# Substitutions in a nanobody modelled against a MerR-type domain

The target was a bacterial HTH merR-type domain-containing protein.

Target sequence: MTQVIPEKLYYRIGEVESITDIPAYVLRYWESEFKLLHPKKNPAGQRLYRKRDVELVLRIKTLLYQERLTLEGAKKRLLAESRGTAQMDLGLKGAALEETLRRLRTRLRALRERLAHDRK

Starting nanobody, numbered sequentially along the chain: QVKLEESGGGLVQAGRSLRLSCAASEHLLNFNLMGWFRQAPGKERESVAVINNLGNFISYADSVKGRFTISRDNAKKTLYLQMNSLKPEDTAVYYCAAASRPDSPLSSWGQGTQVTVSS

Backbone model:
């Protein structure tokens, strides 16, 4: 039953395999290699992919298969894309300058905390 | 060309054990991912166990978890599958496969070895 892929809060690994055409054993391997790809597990140990996780799998597929990046090149590209998205979130609106600076400070503090955590 | 040769298959009674070997023509560190796959009659080929080049990532099919163990010996250029507590549903042709990239279908395949588990 993989012909129609409904919008869902969570997708199981078999559904992700059907959506992305990436075998489940590869998806598990990519989880071990790509820090940004870490779907939560339910108490039974089954992976629960959110829409953003599925989008990341499709992005990884593009980087490795179509753009032919090395594993390390894809990791660096994804990290850079993540940082670019966070920066765009901070301040492209016509908002008052002071409010924009406040939001920037808040997001940079959060990003620094995440990067310190990822170094472990 | 990379060569992979499986051995160790055969006929075995349920509950018994077999150990499959896969001899590679190159060093195993040249492959980012290696694994064992199987195909039963009338079924699609399925992954059984995979291991990365460093040996710090291992994944098993749910149906074999706790019974099968993948391992390798880099000095002998050999990948192993220890199959314990065999069941009739484990009957299949078992293939060794390897890839130098993490992204896609394994690019090198052995000829396969038959494992038949009788009741």
């Amino acid at each position: 039953m993989t012909q129609v892929i409904p919008e869902k809060l969570y997708y199981r690994i078999g559904e992700v395999e059907s959506i992305t055409d990436i075998p489940a054993y590869v998806l598990r391997y990519w989880e071990s290699e790509f820090k940004l790809l870490h779907p939560k597990k339910n108490p039974a140990g089954q992976r629960l992919y959110r829409k953003r996780d599925v989008e990341l799998v499709l992005r990884i597929k593009t980087l490795l298969y179509q753009e032919r990046l090395t594993l390390e090149g894809a990791k660096k590209r994804l990290l850079a894309e993540s940082r670019g998205t966070a920066q765009m979130d901070l301040g492209l609106k016509g908002a008052a300058l002071e409010e924009t600076l406040r939001r920037l400070r808040t997001r940079l503090r959060a990003l620094r905390e995440r990067l310190a955590h990822d170094r472990k | 060309q990379v060569k992979l040769e499986e051995s160790g298959g055969g006929l075995v009674q349920a509950g018994r054990s077999l150990r499959l070997s896969c001899a590679a023509s190159e060093h195993l560190l040249n492959f980012n991912l290696m694994g064992w796959f199987r195909q039963a009659p009338g079924k699609e080929r399925e992954s059984v166990a995979v291991i990365n080049n460093l040996g710090n990532f291992i994944s098993y099919a749910d149906s074999v978890k706790g019974r099968f163990t993948i391992s390798r010996d880099n000095a002998k250029k050999t990948l192993y599958l220890q199959m314990n507590s065999l069941k009739p549903e484990d009957t299949a042709v078992y293939y060794c496969a390897a890839a130098s990239r993490p992204d896609s279908p394994l690019s090198s395949w052995g000829q396969g070895t038959q494992v038949t588990v009788s009741s």

All structures and binding outcomes here were computed, and none was measured by experiment.

Step 1. If L33I + N52H was made, the binder was predicted to bind far worse. In CDR1, L33 had rested against target Y25 and Y29, while N52 in CDR2 had grazed target Y29 and E33. The variant found no reliable pose, and neither substitution could be singled out.

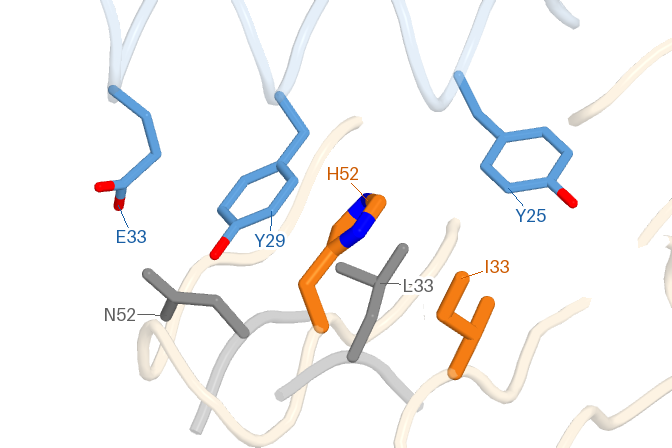
L33I + N52H beside target Y25, Y29 and E33, with old side chains gray, new ones orange and target residues blue. Each close-up shows one of several predicted models, with close polar atoms joined by dashes; a bond that most other predictions lack is treated as absent in the text.

Step 2. Owing to L106M, the modelled complex strengthened. This CDR3 leucine had only brushed target Y25. Methionine packed against that tyrosine and hydrogen-bonded to it through its own backbone, while binder P105 gained contact with target P23. The flexible, unbranched side chain probably let the loop settle closer. The variant became the parent sequence.

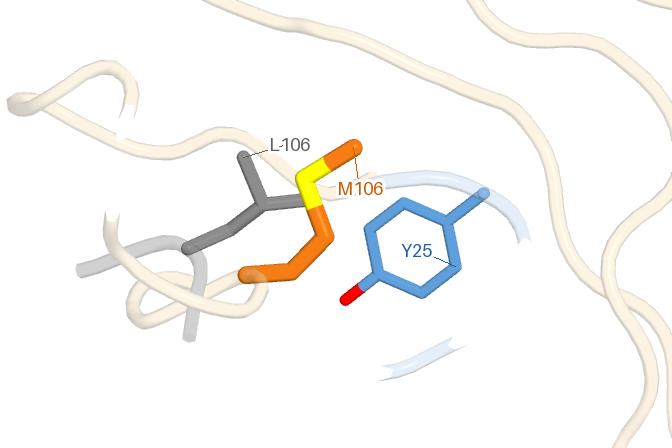
L106M beside target Y25.

Step 3. The P105V variant was predicted to engage the target more strongly than the parent sequence, and replaced it. Proline had packed against target P23, whereas valine only skimmed P23, Y25 and V26. Binder S104 gained target Y29, and binder D103 lost target L64. These contacts did not clearly explain the gain, though removing proline may have freed the CDR3 backbone.

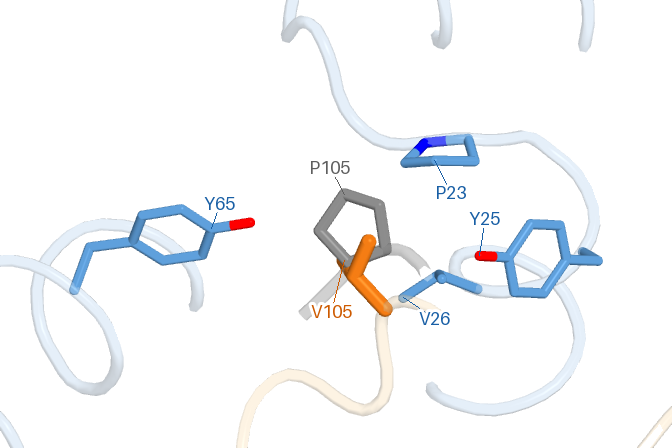
P105V with target P23, Y25, V26 and Y65.

Step 4. With F57Y + D103W, the binder was expected to bind about equally well, so the parent sequence stayed. In CDR2, tyrosine kept phenylalanine's contacts with target Y29 and S32 and hydrogen-bonded to the Y29 backbone, but lost R28. In CDR3, tryptophan added target R68 to aspartate's contact with Y65. Binder S104 also bonded to target W30, yet the additions brought no net benefit.

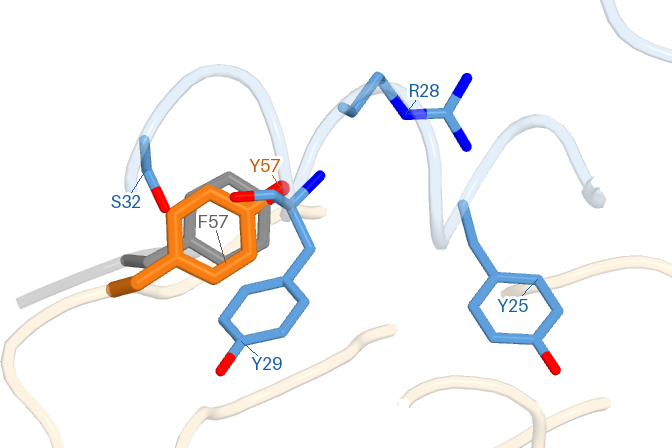
F57Y with target Y25, R28, Y29 and S32.

Step 5. Owing to M106Y, the predicted complex weakened greatly. Tyrosine still lay against target Y25, but the backbone hydrogen bond disappeared. Binder L33 lost target Y25 and binder S104 lost target Y29, although binder P102 and D103 gained contacts with target L71 and Y65, respectively. The rigid ring probably shifted the binder off both central tyrosines.

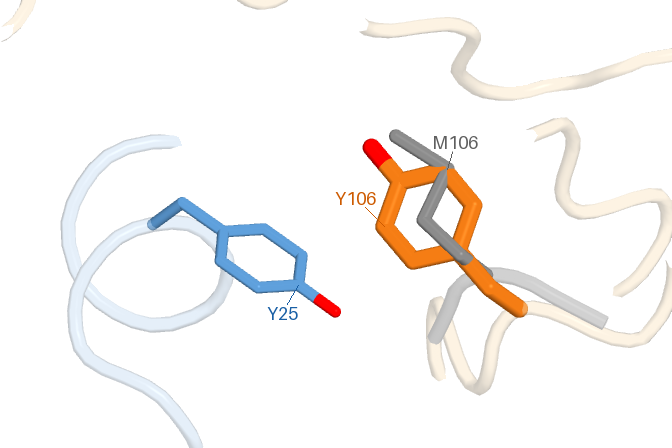
M106Y beside target Y25.

Step 6. The N52F variant was computed to engage the target far less strongly than the parent sequence. Asparagine had by now been packing against target Y29, and phenylalanine left no credible pose. Together with the histidine in step 1, this suggested too little room for a ring.

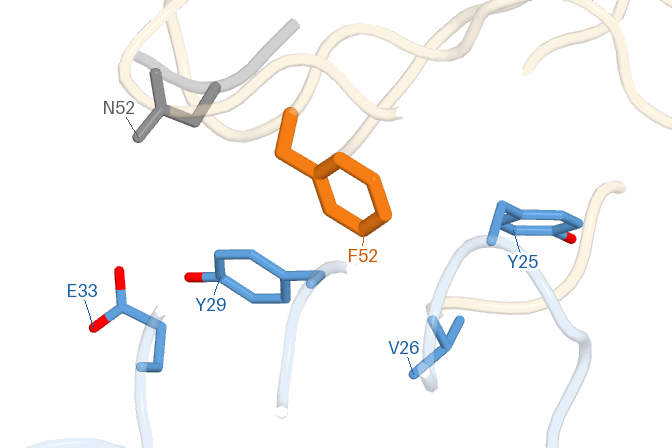
N52F with target Y25, V26, Y29 and E33.

Step 7. If S59N + D103Q was made, predicted binding stayed about the same, and the parent sequence was kept. Like serine, asparagine in CDR2 only grazed target R28. Glutamine loosened aspartate's contact with target Y65, but binder V105 picked up that tyrosine and binder S104 bonded to and packed against target W30, perhaps compensating.

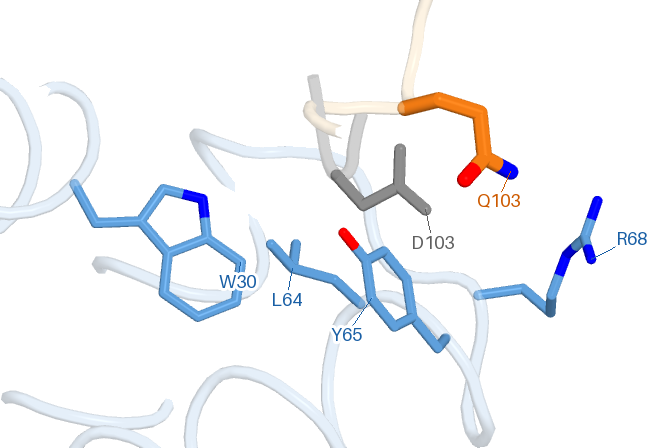
D103Q with target W30, L64, Y65 and R68.

Step 8. Owing to L33Y, the modelled complex weakened sharply, and no dependable pose remained. Leucine had fitted against target Y25 and Y29, where a larger, hydroxyl-bearing ring was presumably hard to accommodate.

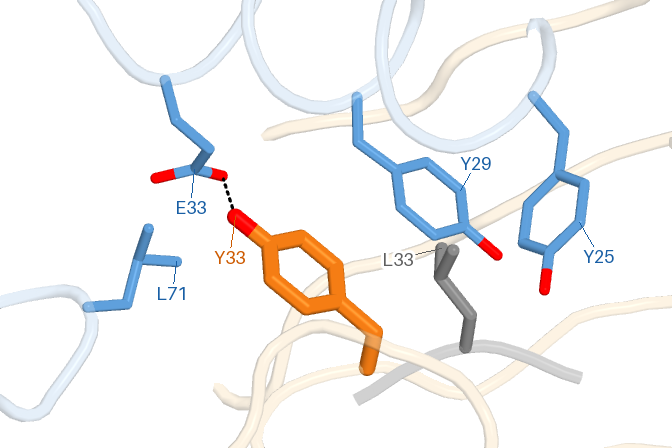
L33Y with target Y25, Y29, E33 and L71.

Step 9. The L33W + V50I variant was predicted to bind far less strongly than the parent sequence, and had no trustworthy pose. Both L33 and the CDR2 residue V50 had packed against target Y25. Enlarging them together may have crowded that ring.

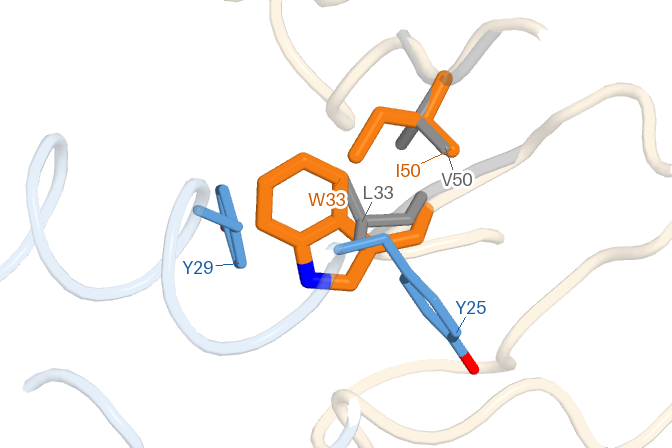
L33W + V50I, laid onto the earlier design's pose, with target Y25 and Y29.

Step 10. If F57P was made, the binder was expected to bind far worse. Phenylalanine had spanned target R28, Y29 and S32, whereas proline held no lasting contact. Binder S59 came to rest against R28, but apparently could not replace the broad aromatic surface.

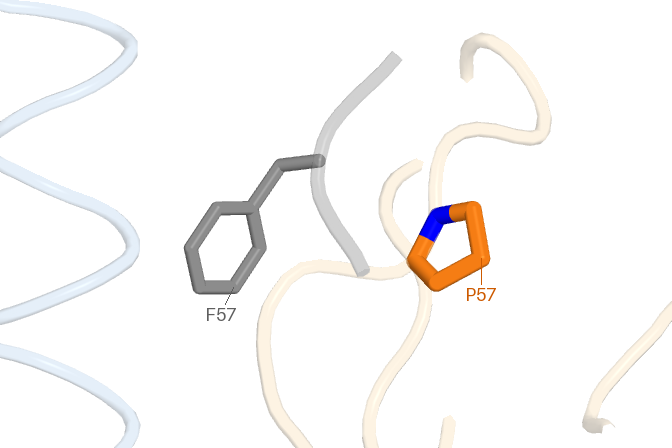
F57P, with the old binder laid onto the new pose and no target residue near enough to draw.

Step 11. With P102S, the modelled complex held about as before, and the parent sequence stood. This CDR3 proline had packed against target T70, a contact that serine gave up. New hydrogen bonds from binder N32 to target Y29 and from binder S104 to target W30 may have offset the loss.

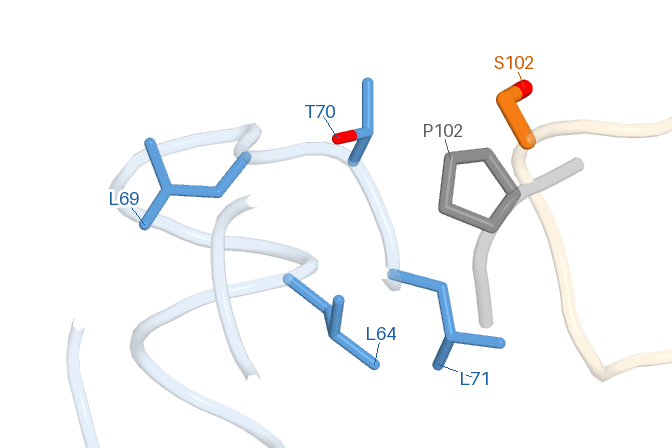
P102S with target L64, L69, T70 and L71.

Step 12. The L33Q + S59G variant was computed to engage the target much less strongly than the parent sequence, with no reliable pose. S59 had scarcely reached target R28, so a polar amide replacing leucine against target Y25 and Y29 was the likelier cause, though it was not tested alone.

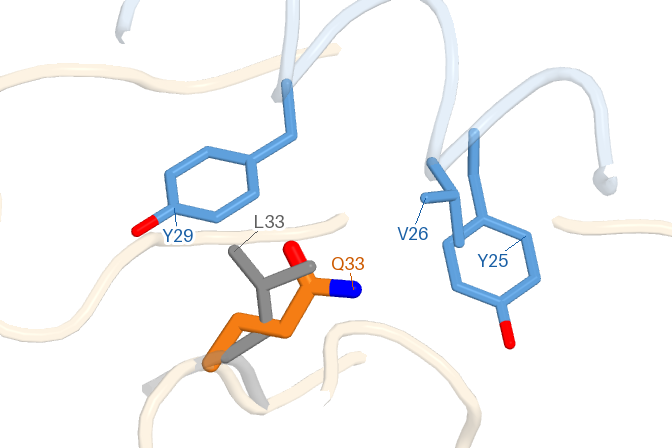
L33Q, laid onto the earlier design's pose, with target Y25, V26 and Y29.

Step 13. If L33M + S104M was made, predicted binding was worse. M33 preserved leucine's packing against target Y25 and Y29. In CDR3, M104 kept serine's contact with Y29 and added a hydrogen bond from its backbone to Y25. The contacts did not account for the decline.

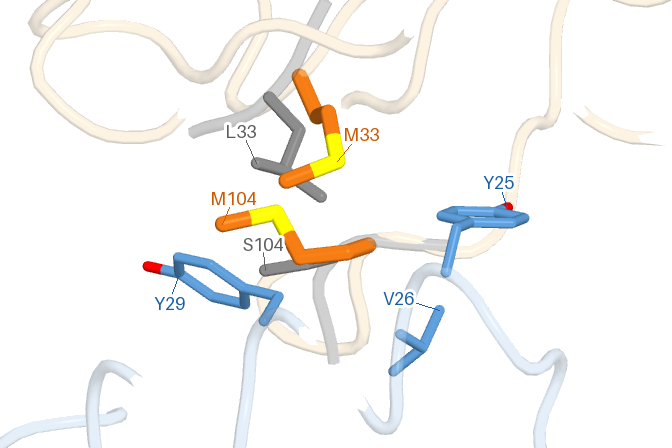
L33M + S104M with target Y25, V26 and Y29.

Step 14. Owing to F57R + D103F, the modelled complex weakened greatly. F103 touched target Y65 as aspartate had, but R57 lost target R28 and Y29, keeping only S32. Exchanging a ring for a positive charge near R28 was a plausible cause, although the pair was not separated.

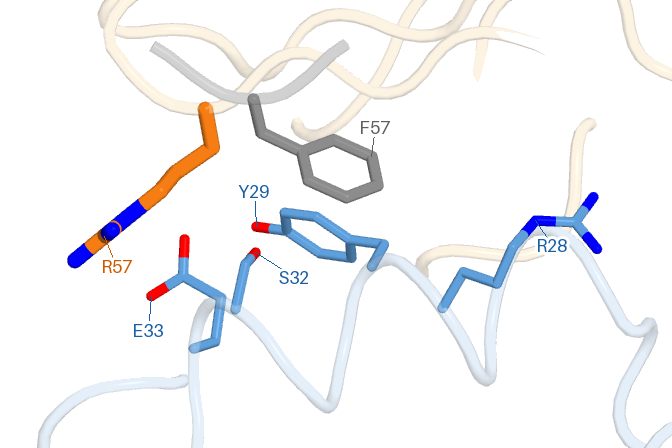
F57R with target R28, Y29, S32 and E33.

Step 15. The V50A + P102F variant was predicted to bind less strongly than the parent sequence. Alanine, probably too short, lost valine's contact with target Y25, and phenylalanine lost proline's with target T70. New contacts between binder S104 and target W30 did not make up the difference.

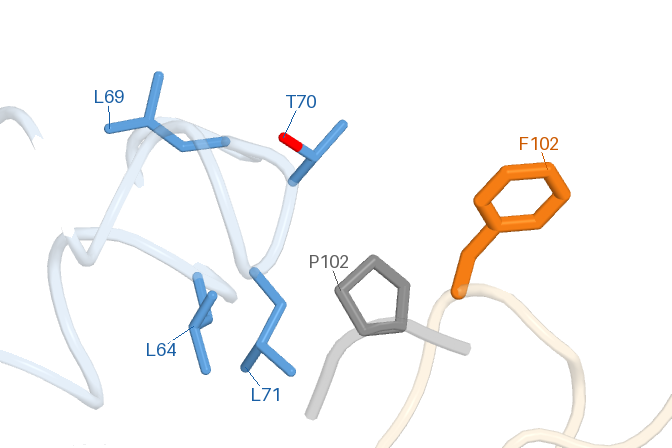
P102F with target L64, L69, T70 and L71.

Step 16. If D103E + S104L was made, the binder was expected to bind worse. Glutamate retained the packing against target Y65 and added a hydrogen bond from its own backbone. Leucine, however, lost serine's contact with target Y29 and merely brushed V26 and Y65. As in step 13, position 104 may have disfavored bulk.

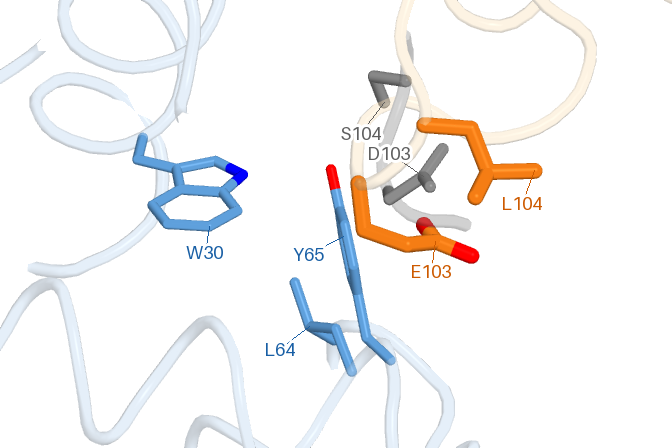
D103E + S104L, with the old binder laid onto the new pose, beside target W30, L64 and Y65.

Step 17. Owing to N32P + P102S, the predicted complex weakened. CDR1 position 32 grazed target Y29 before and after, while S102 made only slight contact with target T70 and L71. Because P102S alone had been neutral, the new proline was implicated, perhaps by constraining CDR1 or removing asparagine's compensating hydrogen bond.

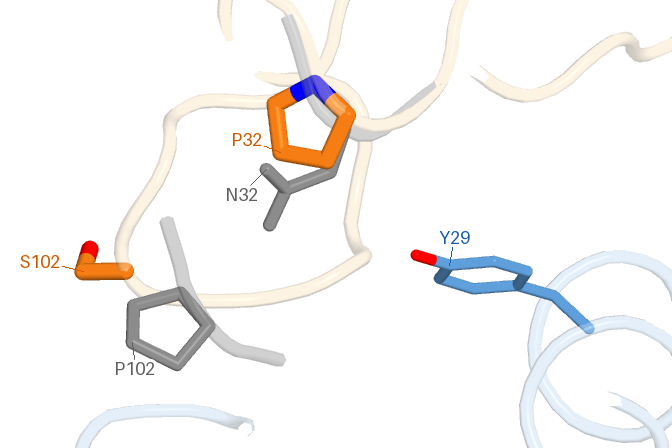
N32P + P102S, with the old binder laid onto the new pose, beside target Y29.

Step 18. The D103T + S104G variant was computed to engage the target more strongly than the parent sequence, and succeeded it. Threonine kept aspartate's contact with target Y65, added L64, and hydrogen-bonded through its backbone to W30. Glycine traded serine's packing against target Y29 for light contact with Y25, V26 and Y29. Its flexibility may have helped seat threonine, but the credit belonged to the pair.

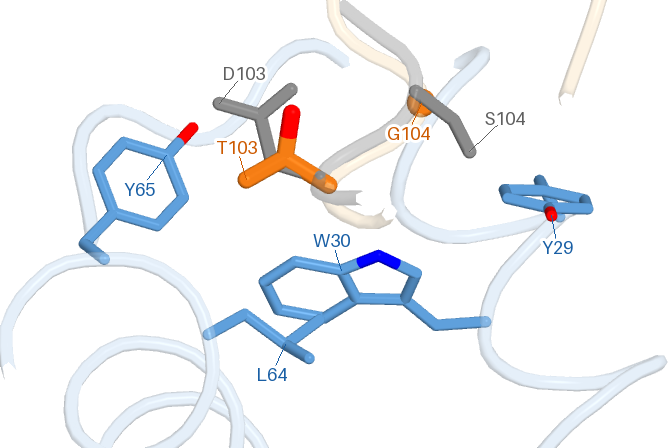
D103T + S104G with target Y29, W30, L64 and Y65.

Step 19. If N32S + V105E was made, the binder was predicted to bind better, and both substitutions were kept. Binder residue 32 still grazed target Y29 but no longer L71. Valine had only skimmed target Y25, V26 and Y65, whereas glutamate packed against P23 and hydrogen-bonded to Y65, consistent with its longer reach and polar tip. Binder R101 also bonded to the target L64 backbone. Neither substitution was tested alone.

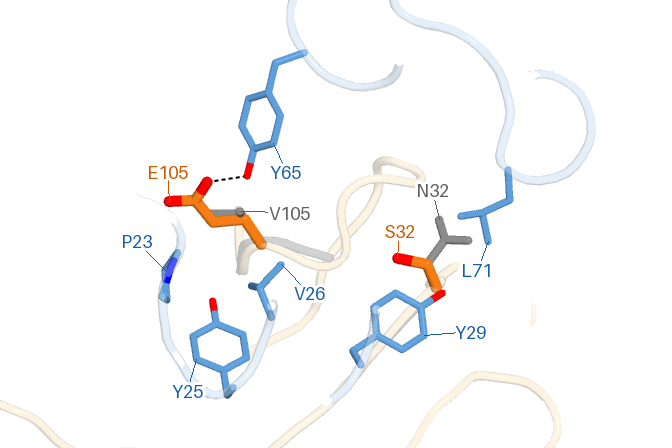
N32S + V105E with target P23, Y25, V26, Y29, Y65 and L71.

The best design carried N32S + D103T + S104G + P105E + L106M relative to the start. It was predicted to bind far better, with a confidently modelled interface.

Final sequence: QVKLEESGGGLVQAGRSLRLSCAASEHLLNFSLMGWFRQAPGKERESVAVINNLGNFISYADSVKGRFTISRDNAKKTLYLQMNSLKPEDTAVYYCAAASRPTGEMSSWGQGTQVTVSS

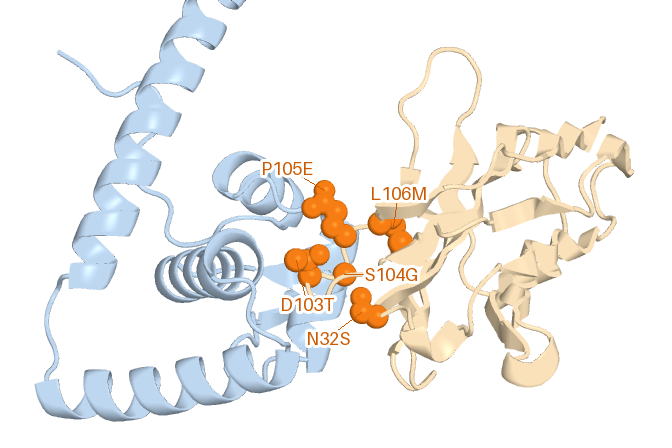
The final complex, with the target pale blue, the binder pale orange and side chains differing from the start as orange spheres.

The predictions favored a close, largely hydrophobic fit around target Y25 and Y29. Binder L33 met both rings, framework F37 and flexible M106 met Y25, and an aromatic residue at binder position 57 covered Y29 and its neighbors R28 and S32.

In CDR3, they favored compact T103 paired with G104 to reach target W30, L64 and Y65, and a long, hydrogen-bonding E105 toward target P23 and Y65. Binder R101 bonded to the target L64 backbone despite the like charge of nearby R68. Binder P102 covered target T70 and L71, although serine had been tolerated there.

The changes to avoid, some seen only in pairs, were any tested replacement of binder L33, rings at 52 or 106, proline or arginine at 57, proline at 32, resizing V50, and large side chains at 104.